# Antibody Fv substitutions against KhpA

The target was the bacterial RNA-binding protein KhpA.

Target sequence (residues cited without a prefix): MKDFVEYAVRALVDLPDEVSVEETVGEHEMAYRVKVHPTDLGKVIGRQGRTIQSLRGLLSGAAARQGKRGALELIEPPEGVPSGNGIAAS

Starting Fv (heavy chain H: and light chain L:, each numbered sequentially): VH: QVQLVQSGAEVKKPGSSVKVSCKASGYNFIYYVISWVRQAPGQGLEWIGGISALDDETNYNAKFQGRVTITVDKSTTTAYMELSSLRSEDTAVYFCARLYQQEFFSPLEVWGQGTTVTVSS VL: DIQMTQSPSSLSASVGDRVTITCKASQSINNDLAWYQQKPGKAPKFLIYAADKLASGVPDRFSGSGSGTDFTLTISSLQPEDFATYFCQQYNSLSLTFGQGTKLEIK

This is the structural model for those sequences.
Amino acid sequence: MKDFVEYAVRALVDLPDEVSVEETVGEHEMAYRVKVHPTDLGKVIGRQGRTIQSLRGLLSGAAARQGKRGALELIEPPEGVPSGNGIAAS
Amino acid sequence: QVQLVQSGAEVKKPGSSVKVSCKASGYNFIYYVISWVRQAPGQGLEWIGGISALDDETNYNAKFQGRVTITVDKSTTTAYMELSSLRSEDTAVYFCARLYQQEFFSPLEVWGQGTTVTVSS
Amino acid sequence: DIQMTQSPSSLSASVGDRVTITCKASQSINNDLAWYQQKPGKAPKFLIYAADKLASGVPDRFSGSGSGTDFTLTISSLQPEDFATYFCQQYNSLSLTFGQGTKLEIK
Repeated sequence: MKDFVEYAVRALVDLPDEVSVEETVGEHEMAYRVKVHPTDLGKVIGRQGRTIQSLRGLLSGAAARQGKRGALELIEPPEGVPSGNGIAAS
Repeated sequence: QVQLVQSGAEVKKPGSSVKVSCKASGYNFIYYVISWVRQAPGQGLEWIGGISALDDETNYNAKFQGRVTITVDKSTTTAYMELSSLRSEDTAVYFCARLYQQEFFSPLEVWGQGTTVTVSS
Repeated sequence: DIQMTQSPSSLSASVGDRVTITCKASQSINNDLAWYQQKPGKAPKFLIYAADKLASGVPDRFSGSGSGTDFTLTISSLQPEDFATYFCQQYNSLSLTFGQGTKLEIK
């Protein structure tokens, strides 16, 4: 499942080397935390969220074959991005 | 701490427009969607629409399509909802909310305090 | 649109009671279901997502269950501060919809 998620996300983005996927497998859930370069976030989400929703659908179907729920979350970029609290930077 | 602060109450005449603001703070504004929800007196919650601050993509409830415009100003981290051709049925408390995830298929995690809009002759 | 129907419309209970509120979707929403608590004059408060996951800071006396079309919110031991109206909400489609609400009154 991790390899599937990673392969699909790498195929969607311009910076595949910035993709990371963390898998957590529990008794009832398979969870995937996905990080991409900030400029690629929209490519994984897709118009109206259709791309990420399709990926979640495939993941849920595959996880169900193992008797588990699938979950996928995009991780906010970890770098110290300047606050958006109205601070105008030129 | 994530906070959404809305503009004050509005009293409007039928046929006019209202523009409600929602100032966001405490998070990276461009990575989250802002949605707008209203609640008429004694009624439930009704989703109006939302906007991705990443690319300005909007999605509207078909009921409001053509009367609502949702926008963002990234330099002030503020979202706006403008509703035109107001009717008495538009009397409600209007809430902005930031979504839990960075995309539209998501629950509404953080809510503004609400803005009362009253439409009367 | 996916219609969300809550039951009951209102109920009264005593402190310490176990309370159950139900929510039914007009079509399968998998587990894309959230619960909110709203007190009079306040914005809704996010309680539960993914049908059964607690939001940060929510007491563990709150729990959710269900998938597909039938969902349940349970308060295991009712506290005085739990007096509120509770809403379910689906996010399986772009047209987000809410249940009509359940008013919980504490005797």

Every structure and every change in binding described here was predicted by computation, and none was measured.

## H:Ile30→Val and H:Leu54→Ile

If tested, the mutant combining H:Ile30→Val in CDR-H1 with H:Leu54→Ile in CDR-H2 was expected to come out ahead of the starting design. H:Ile30 had made no consistent contact with the target, whereas the shorter valine rested against Gly86 in a target loop. H:Ile54 lay against Leu41 in a target helix, as the leucine had.

The gain could have come from the added contact, from a better fit of the β-branched isoleucine against Leu41, or from both. The two substitutions were carried forward together into the working design, the best design so far.

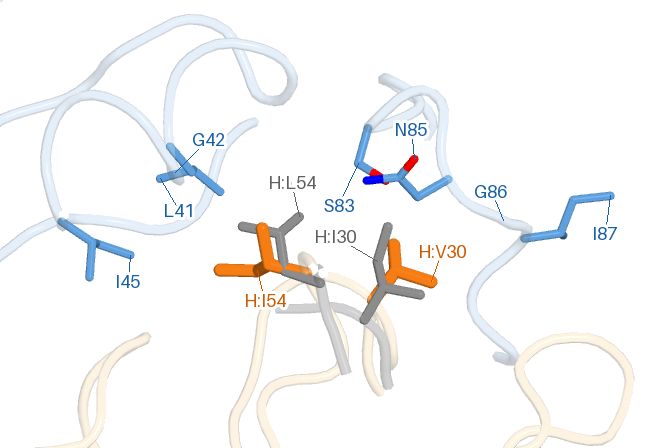
H:Leu54→Ile and H:Ile30→Val with target Leu41, Ile45 and Gly86, showing old side chains in gray, new ones in orange and target residues in blue. Throughout, dashed lines are the polar contacts of just the one model drawn; some don't hold up in repeat predictions, and the text doesn't count them.

## L:Ala50→Tyr

The CDR-L2 mutant L:Ala50→Tyr was compared with the working design, and its predicted binding was worse. The tyrosine kept alanine's backbone hydrogen bond to Arg69, on a target strand. It also pressed against Arg69 and Ala71 and hydrogen-bonded to the backbone of Gly70.

However, the binder shifted on the target. H:Gln101 gained a hydrogen bond to Arg56 and H:Gln102 met Ile75, while H:Tyr31 lost its packing against Leu41 and H:Glu57 its packing against Gln48. Accommodating the large ring may have cost more across the interface than it gained locally. Alanine was retained.

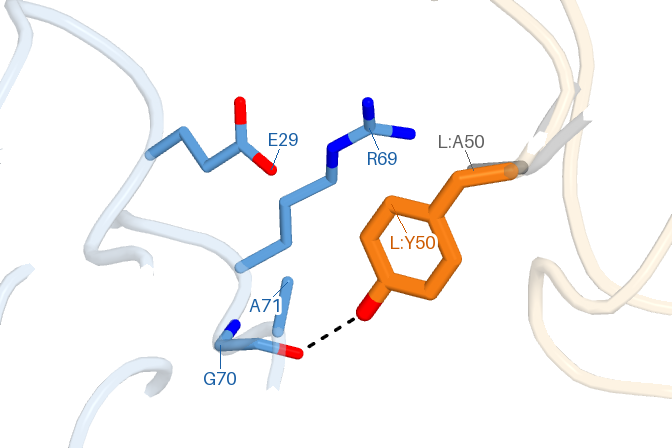
L:Ala50→Tyr with target Glu29, Arg69, Gly70 and Ala71.

## L:Asn31→Tyr

For L:Asn31→Tyr in CDR-L1, the prediction read: probably a better binder. Both the old and the new side chain lay against Arg69, so the partner was unchanged. An aromatic ring offers arginine a broad surface and can attract its positive charge through a cation–π interaction, which plausibly improved the existing contact. L:Tyr31 joined the working design.

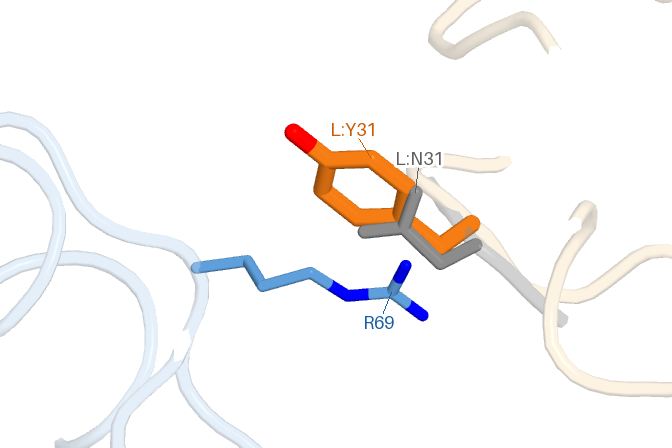
L:Asn31→Tyr with target Arg69.

## H:Phe29→Gln

With H:Phe29→Gln in CDR-H1, engagement with the target was predicted to weaken. The phenylalanine had no lasting target contact, and the glutamine only grazed Ile87 and Ala88. The binder moved, and H:Tyr32 lost both its hydrogen bond and its packing with Glu76, although H:Arg98 gained a salt bridge to that residue.

A phenylalanine at this position commonly points into the antibody and supports CDR-H1. A polar replacement may therefore have unsettled the loop that presented H:Tyr32. The substitution was dropped.

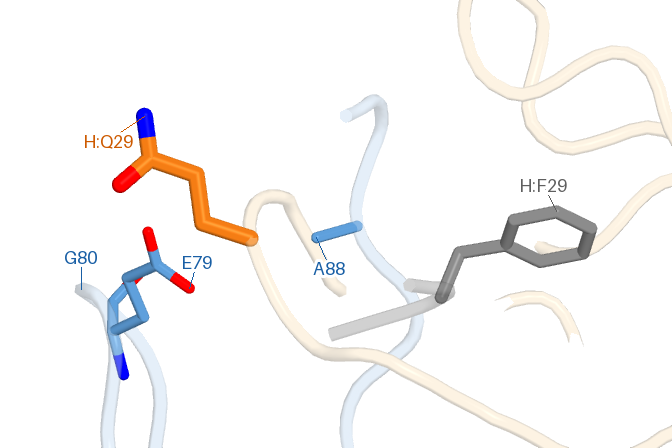
H:Phe29→Gln with target Glu79, Gly80 and Ala88, the old binder superimposed on the new pose.

## L:Tyr31→Val

Put to a test, L:Tyr31→Val was expected to fall far behind the working design. Valine still touched Arg69, and H:Tyr100 even gained a hydrogen bond to Glu73, so the pattern of contacts did not explain the loss. The likely difference lay in their quality, since a short aliphatic side chain cannot cover a guanidinium group as an aromatic face can. Tyrosine stayed.

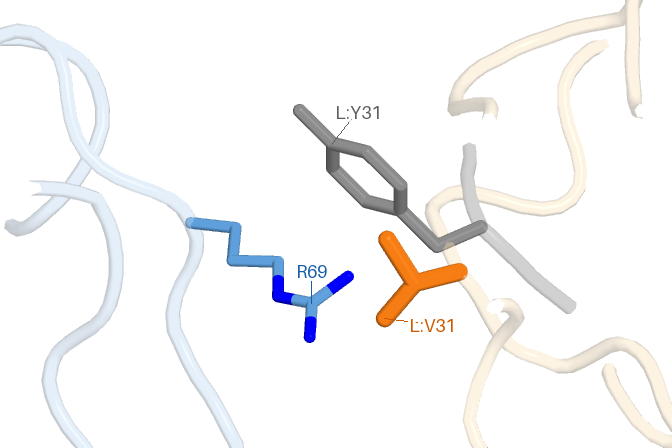
L:Tyr31→Val with target Arg69.

## H:Tyr27→Thr and H:Tyr31→His

The CDR-H1 mutant carrying H:Tyr27→Thr and H:Tyr31→His was weighed against the working design, and its computed binding was about equivalent. H:Tyr27 had lacked a regular partner, and threonine only brushed Glu79 and Gly80. H:Tyr31 had lain against Pro38, Leu41 and Glu76. In a shifted pose, histidine kept Leu41, exchanged the others for Pro77, Pro82 and Ser83, and hydrogen-bonded to the backbone of Val81.

One set of contacts seemed to have replaced another of similar worth, though the substitutions could also have offset each other. Neither was kept.

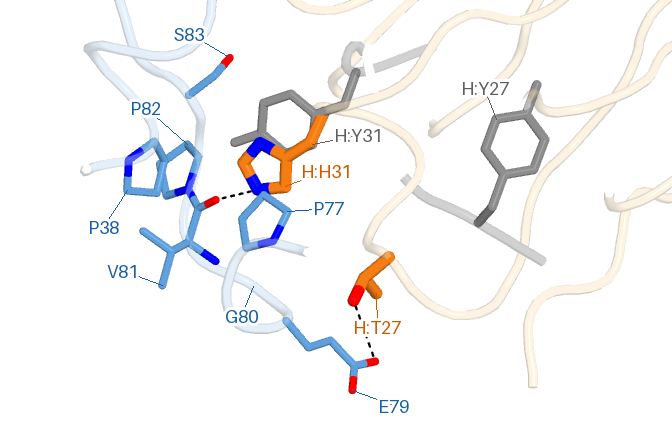
H:Tyr31→His and H:Tyr27→Thr with target Pro38, Pro77 and the stretch from Glu79 to Ser83.

## H:Phe105→Leu

The prediction marked H:Phe105→Leu in CDR-H3 as probably a worse binder. Phenylalanine had spanned Gly49 in a target loop and Gln53 in a helix, whereas leucine reached only Gln53. Packing was also lost between H:Gln101 and Glu73 and between L:Leu94 and Gln48.

Glycine leaves its backbone exposed to a flat ring, and the smaller, branched leucine presumably fitted that surface less well despite being hydrophobic. The working design kept phenylalanine.

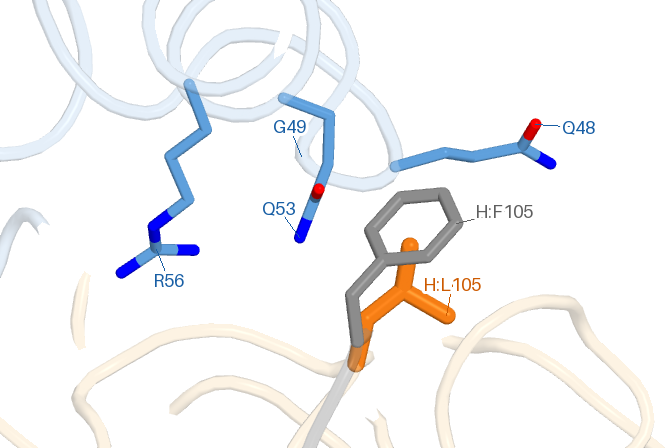
H:Phe105→Leu with target Gln48, Gly49, Gln53 and Arg56.

## L:Asp52→Arg

After L:Asp52→Arg in CDR-L2, the modelled hold on the target faded sharply. Aspartate had formed a salt bridge with Arg69. The new arginine bridged to Glu29 instead, but it also lay against Arg69, bringing two positive charges together. Turning attraction to Arg69 into repulsion apparently far outweighed the new bridge, and the mutant was set aside.

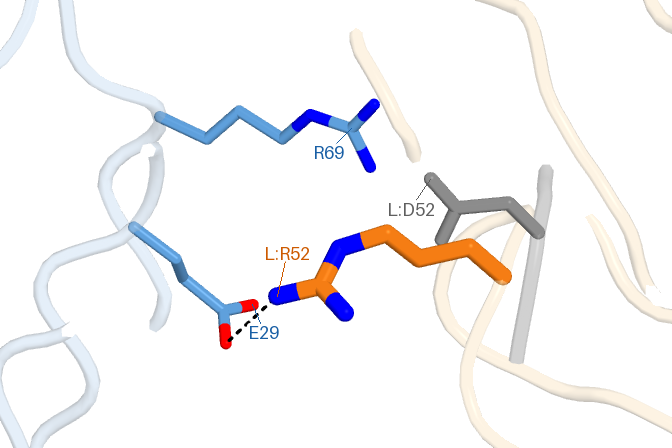
L:Asp52→Arg with target Glu29 and Arg69.

## H:Tyr27→Ile

If tested, H:Tyr27→Ile was expected to finish about level with the working design. Tyrosine had made no stable target contact, while isoleucine settled against Glu79 and Gly80 as the pose changed. A glutamate and a glycine offer little hydrophobic surface, which may be why the added contact brought no clear benefit. The working design was unchanged.

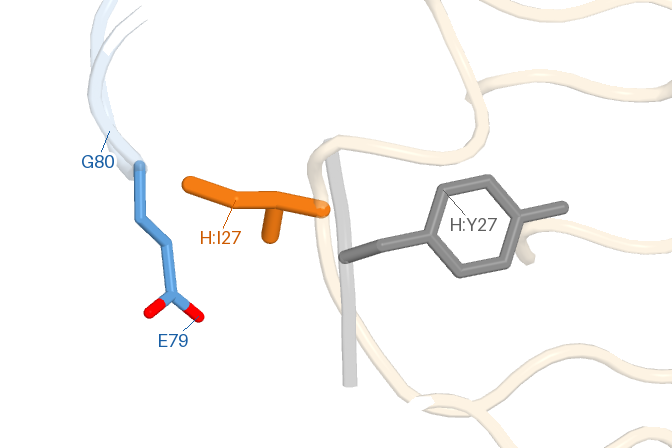
H:Tyr27→Ile with target Glu79 and Gly80, the old binder superimposed on the new pose.

## L:Asp52→Trp

When L:Asp52→Trp was set against the working design, its predicted binding was judged worse. Tryptophan leaned on Arg69 but could not make aspartate's salt bridge. The close approach of two positive charges, L:Lys53 and Arg69, also disappeared, without rescuing the mutant.

The three residues at this position fell in order of charge: negative was favored, neutral was worse and positive was far worse. That order suggested that charge pairing with Arg69 mattered more here than contact area. Aspartate remained.

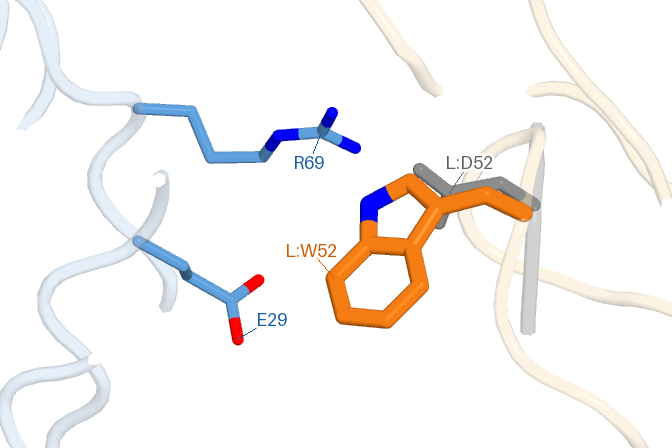
L:Asp52→Trp with target Glu29 and Arg69.

## L:Tyr31→Asp and L:Leu94→Ser

For L:Tyr31→Asp in CDR-L1 together with L:Leu94→Ser in CDR-L3, the computed verdict was: probably a far worse binder. The tyrosine had covered Arg69, and the leucine had rested on Gln48 in a target loop. The mutant could not be placed reliably on the target, so its contacts were unknown.

Both substitutions replaced a packing side chain with a small polar one, and this mutant alone could not separate their effects. Neither was carried forward.

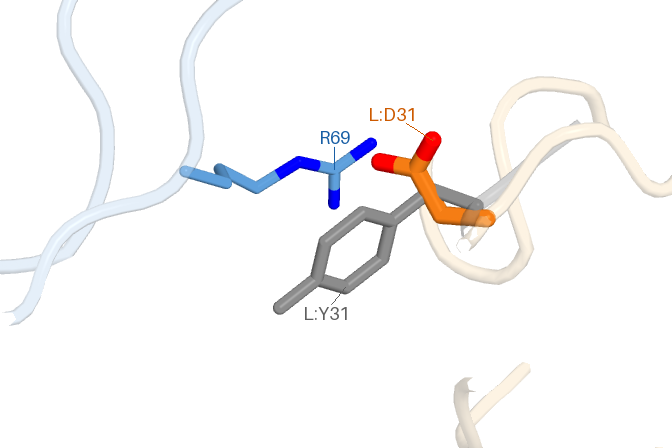
L:Tyr31→Asp with target Arg69, the double mutant superimposed on the working design's pose.

## L:Ala50→Ser and L:Asn92→Pro

With L:Ala50→Ser in CDR-L2 and L:Asn92→Pro in CDR-L3, engagement was predicted to decline. Serine preserved the backbone hydrogen bond to Arg69, and proline skimmed Gln53 as lightly as asparagine had, so the contacts offered no explanation. Proline may have strained its loop, or the serine hydroxyl may have fitted poorly, but neither was examined alone. Both were discarded.

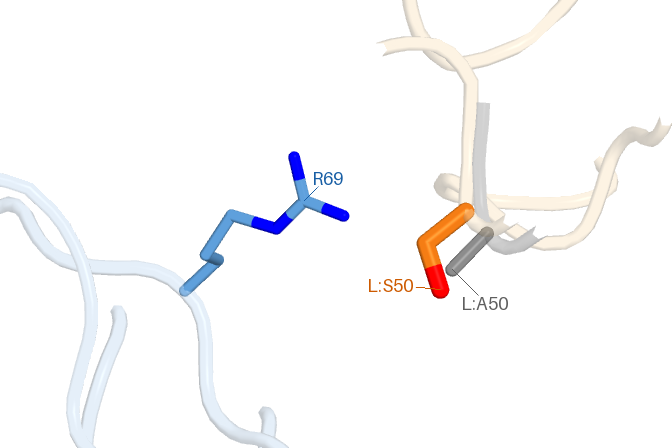
L:Ala50→Ser with target Arg69.

## L:Tyr31→Asp

Tested alone, L:Tyr31→Asp would be expected to trail far behind the working design. The ring that had lain on Arg69 was gone, and again no dependable binding pose emerged. This substitution was thus sufficient for a large predicted loss, while the effect of L:Leu94→Ser remained unresolved.

An acid near Arg69 might have looked attractive, given L:Asp52. Position L:31, however, appeared to need a broad aromatic face, which asparagine, valine and aspartate all lacked. Tyrosine was kept.

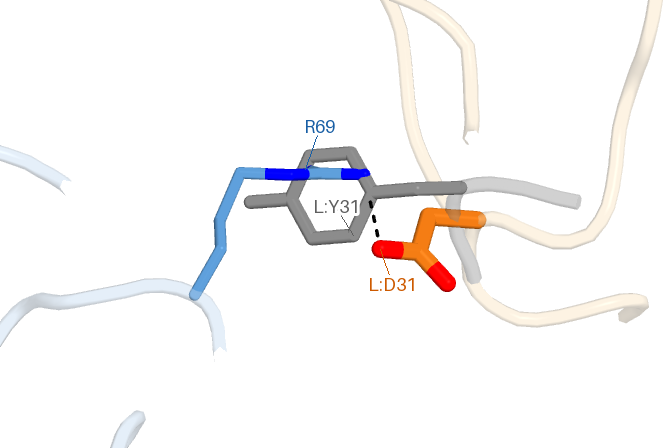
L:Tyr31→Asp with target Arg69.

## H:Glu103→Ile

The CDR-H3 mutant H:Glu103→Ile was assessed against the working design, and its modelled binding was worse. Glutamate had done two jobs on the target's helices, lying against Ile45 and Ile52 while forming a salt bridge with Arg56. Isoleucine kept both packing partners but lost the bridge. The binder also moved, and H:Gln101 lost its packing against Glu73.

Glutamate probably suited this mixed surface because its methylene groups could meet the isoleucines while its charged tip reached the arginine. It stayed in the working design.

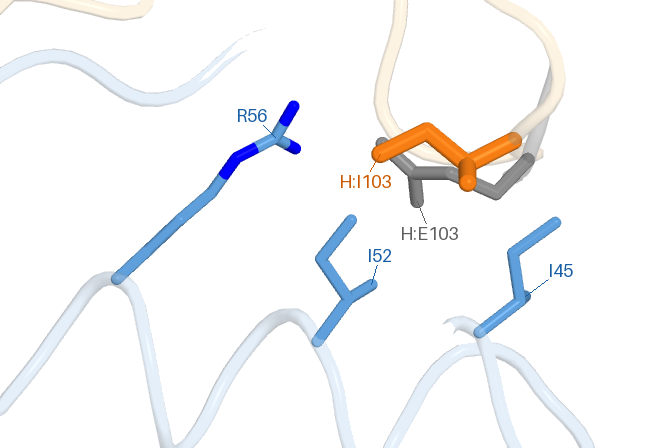
H:Glu103→Ile with target Ile45, Ile52 and Arg56.

## H:Gln102→Leu

The prediction marked H:Gln102→Leu in CDR-H3 as probably a far better binder. Glutamine had made only glancing contacts with Leu41, Ile45, Leu74, Ile75 and Glu76, whereas leucine settled against Leu74 on a target strand.

These surroundings were mostly hydrophobic. Burying an amide without hydrogen-bond partners is costly, so a nonpolar side chain of similar size plausibly removed that cost while improving the packing. H:Leu102 was adopted.

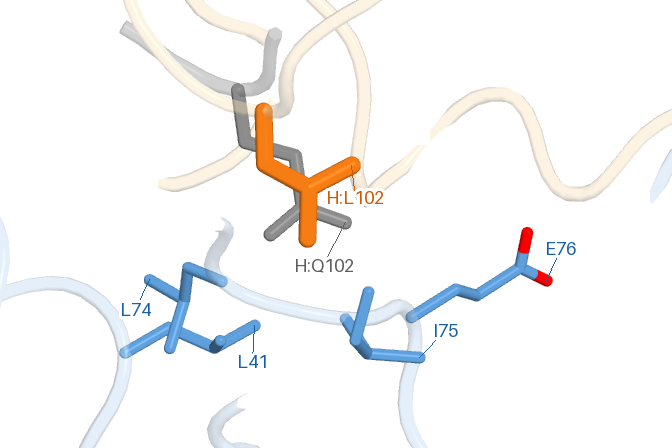
H:Gln102→Leu with target Leu41, Leu74, Ile75 and Glu76.

## The final design

The best design overall carried H:Ile30→Val, H:Leu54→Ile, H:Gln102→Leu and L:Asn31→Tyr. It was predicted to bind far better than the starting Fv, and its interface was modelled with confidence.

Final Fv: VH: QVQLVQSGAEVKKPGSSVKVSCKASGYNFVYYVISWVRQAPGQGLEWIGGISAIDDETNYNAKFQGRVTITVDKSTTTAYMELSSLRSEDTAVYFCARLYQLEFFSPLEVWGQGTTVTVSS VL: DIQMTQSPSSLSASVGDRVTITCKASQSINYDLAWYQQKPGKAPKFLIYAADKLASGVPDRFSGSGSGTDFTLTISSLQPEDFATYFCQQYNSLSLTFGQGTKLEIK

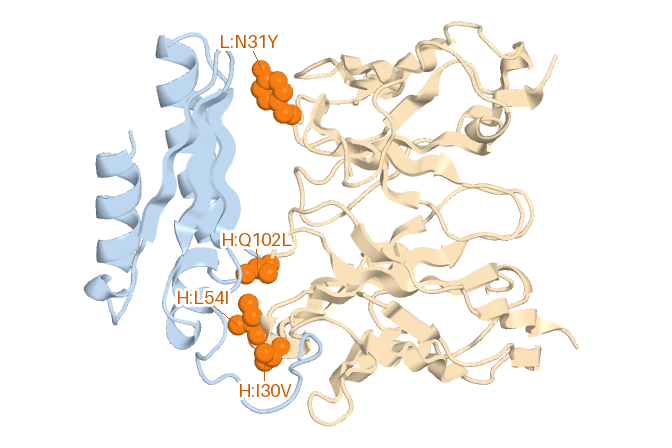
The whole final complex, with the target in pale blue, the binder in pale orange and the side chains that differ from the start as orange spheres.

## What KhpA wanted from a binder

On the light chain, the predictions favored surrounding Arg69 with an aromatic ring at L:31, a negative charge at L:52 and a backbone hydrogen bond from a small L:Ala50. The first two roles were not interchangeable, since an acid at L:31 and a ring at L:52 both lost ground.

In CDR-H3, they favored a hydrophobic leucine at H:102 against Leu74, a glutamate at H:103 reaching past Ile45 and Ile52 to Arg56, and a phenylalanine at H:105 over Gly49 and Gln53. Elsewhere, H:Val30 and H:Ile54 were favored as a pair, and H:Phe29 probably helped hold H:Tyr32 on Glu76. Positions H:27 and H:31 tolerated the substitutions tried.

The predictions argued most strongly against valine or aspartate at L:31 and a positive charge at L:52. They also disfavored a bulky ring at L:50, a polar replacement for H:Phe29, the combination of L:Ser50 and L:Pro92, and removal of the charge at H:103 or the ring at H:105. Overall, they rewarded matching each side chain to the local chemistry of the target more reliably than simply adding contacts.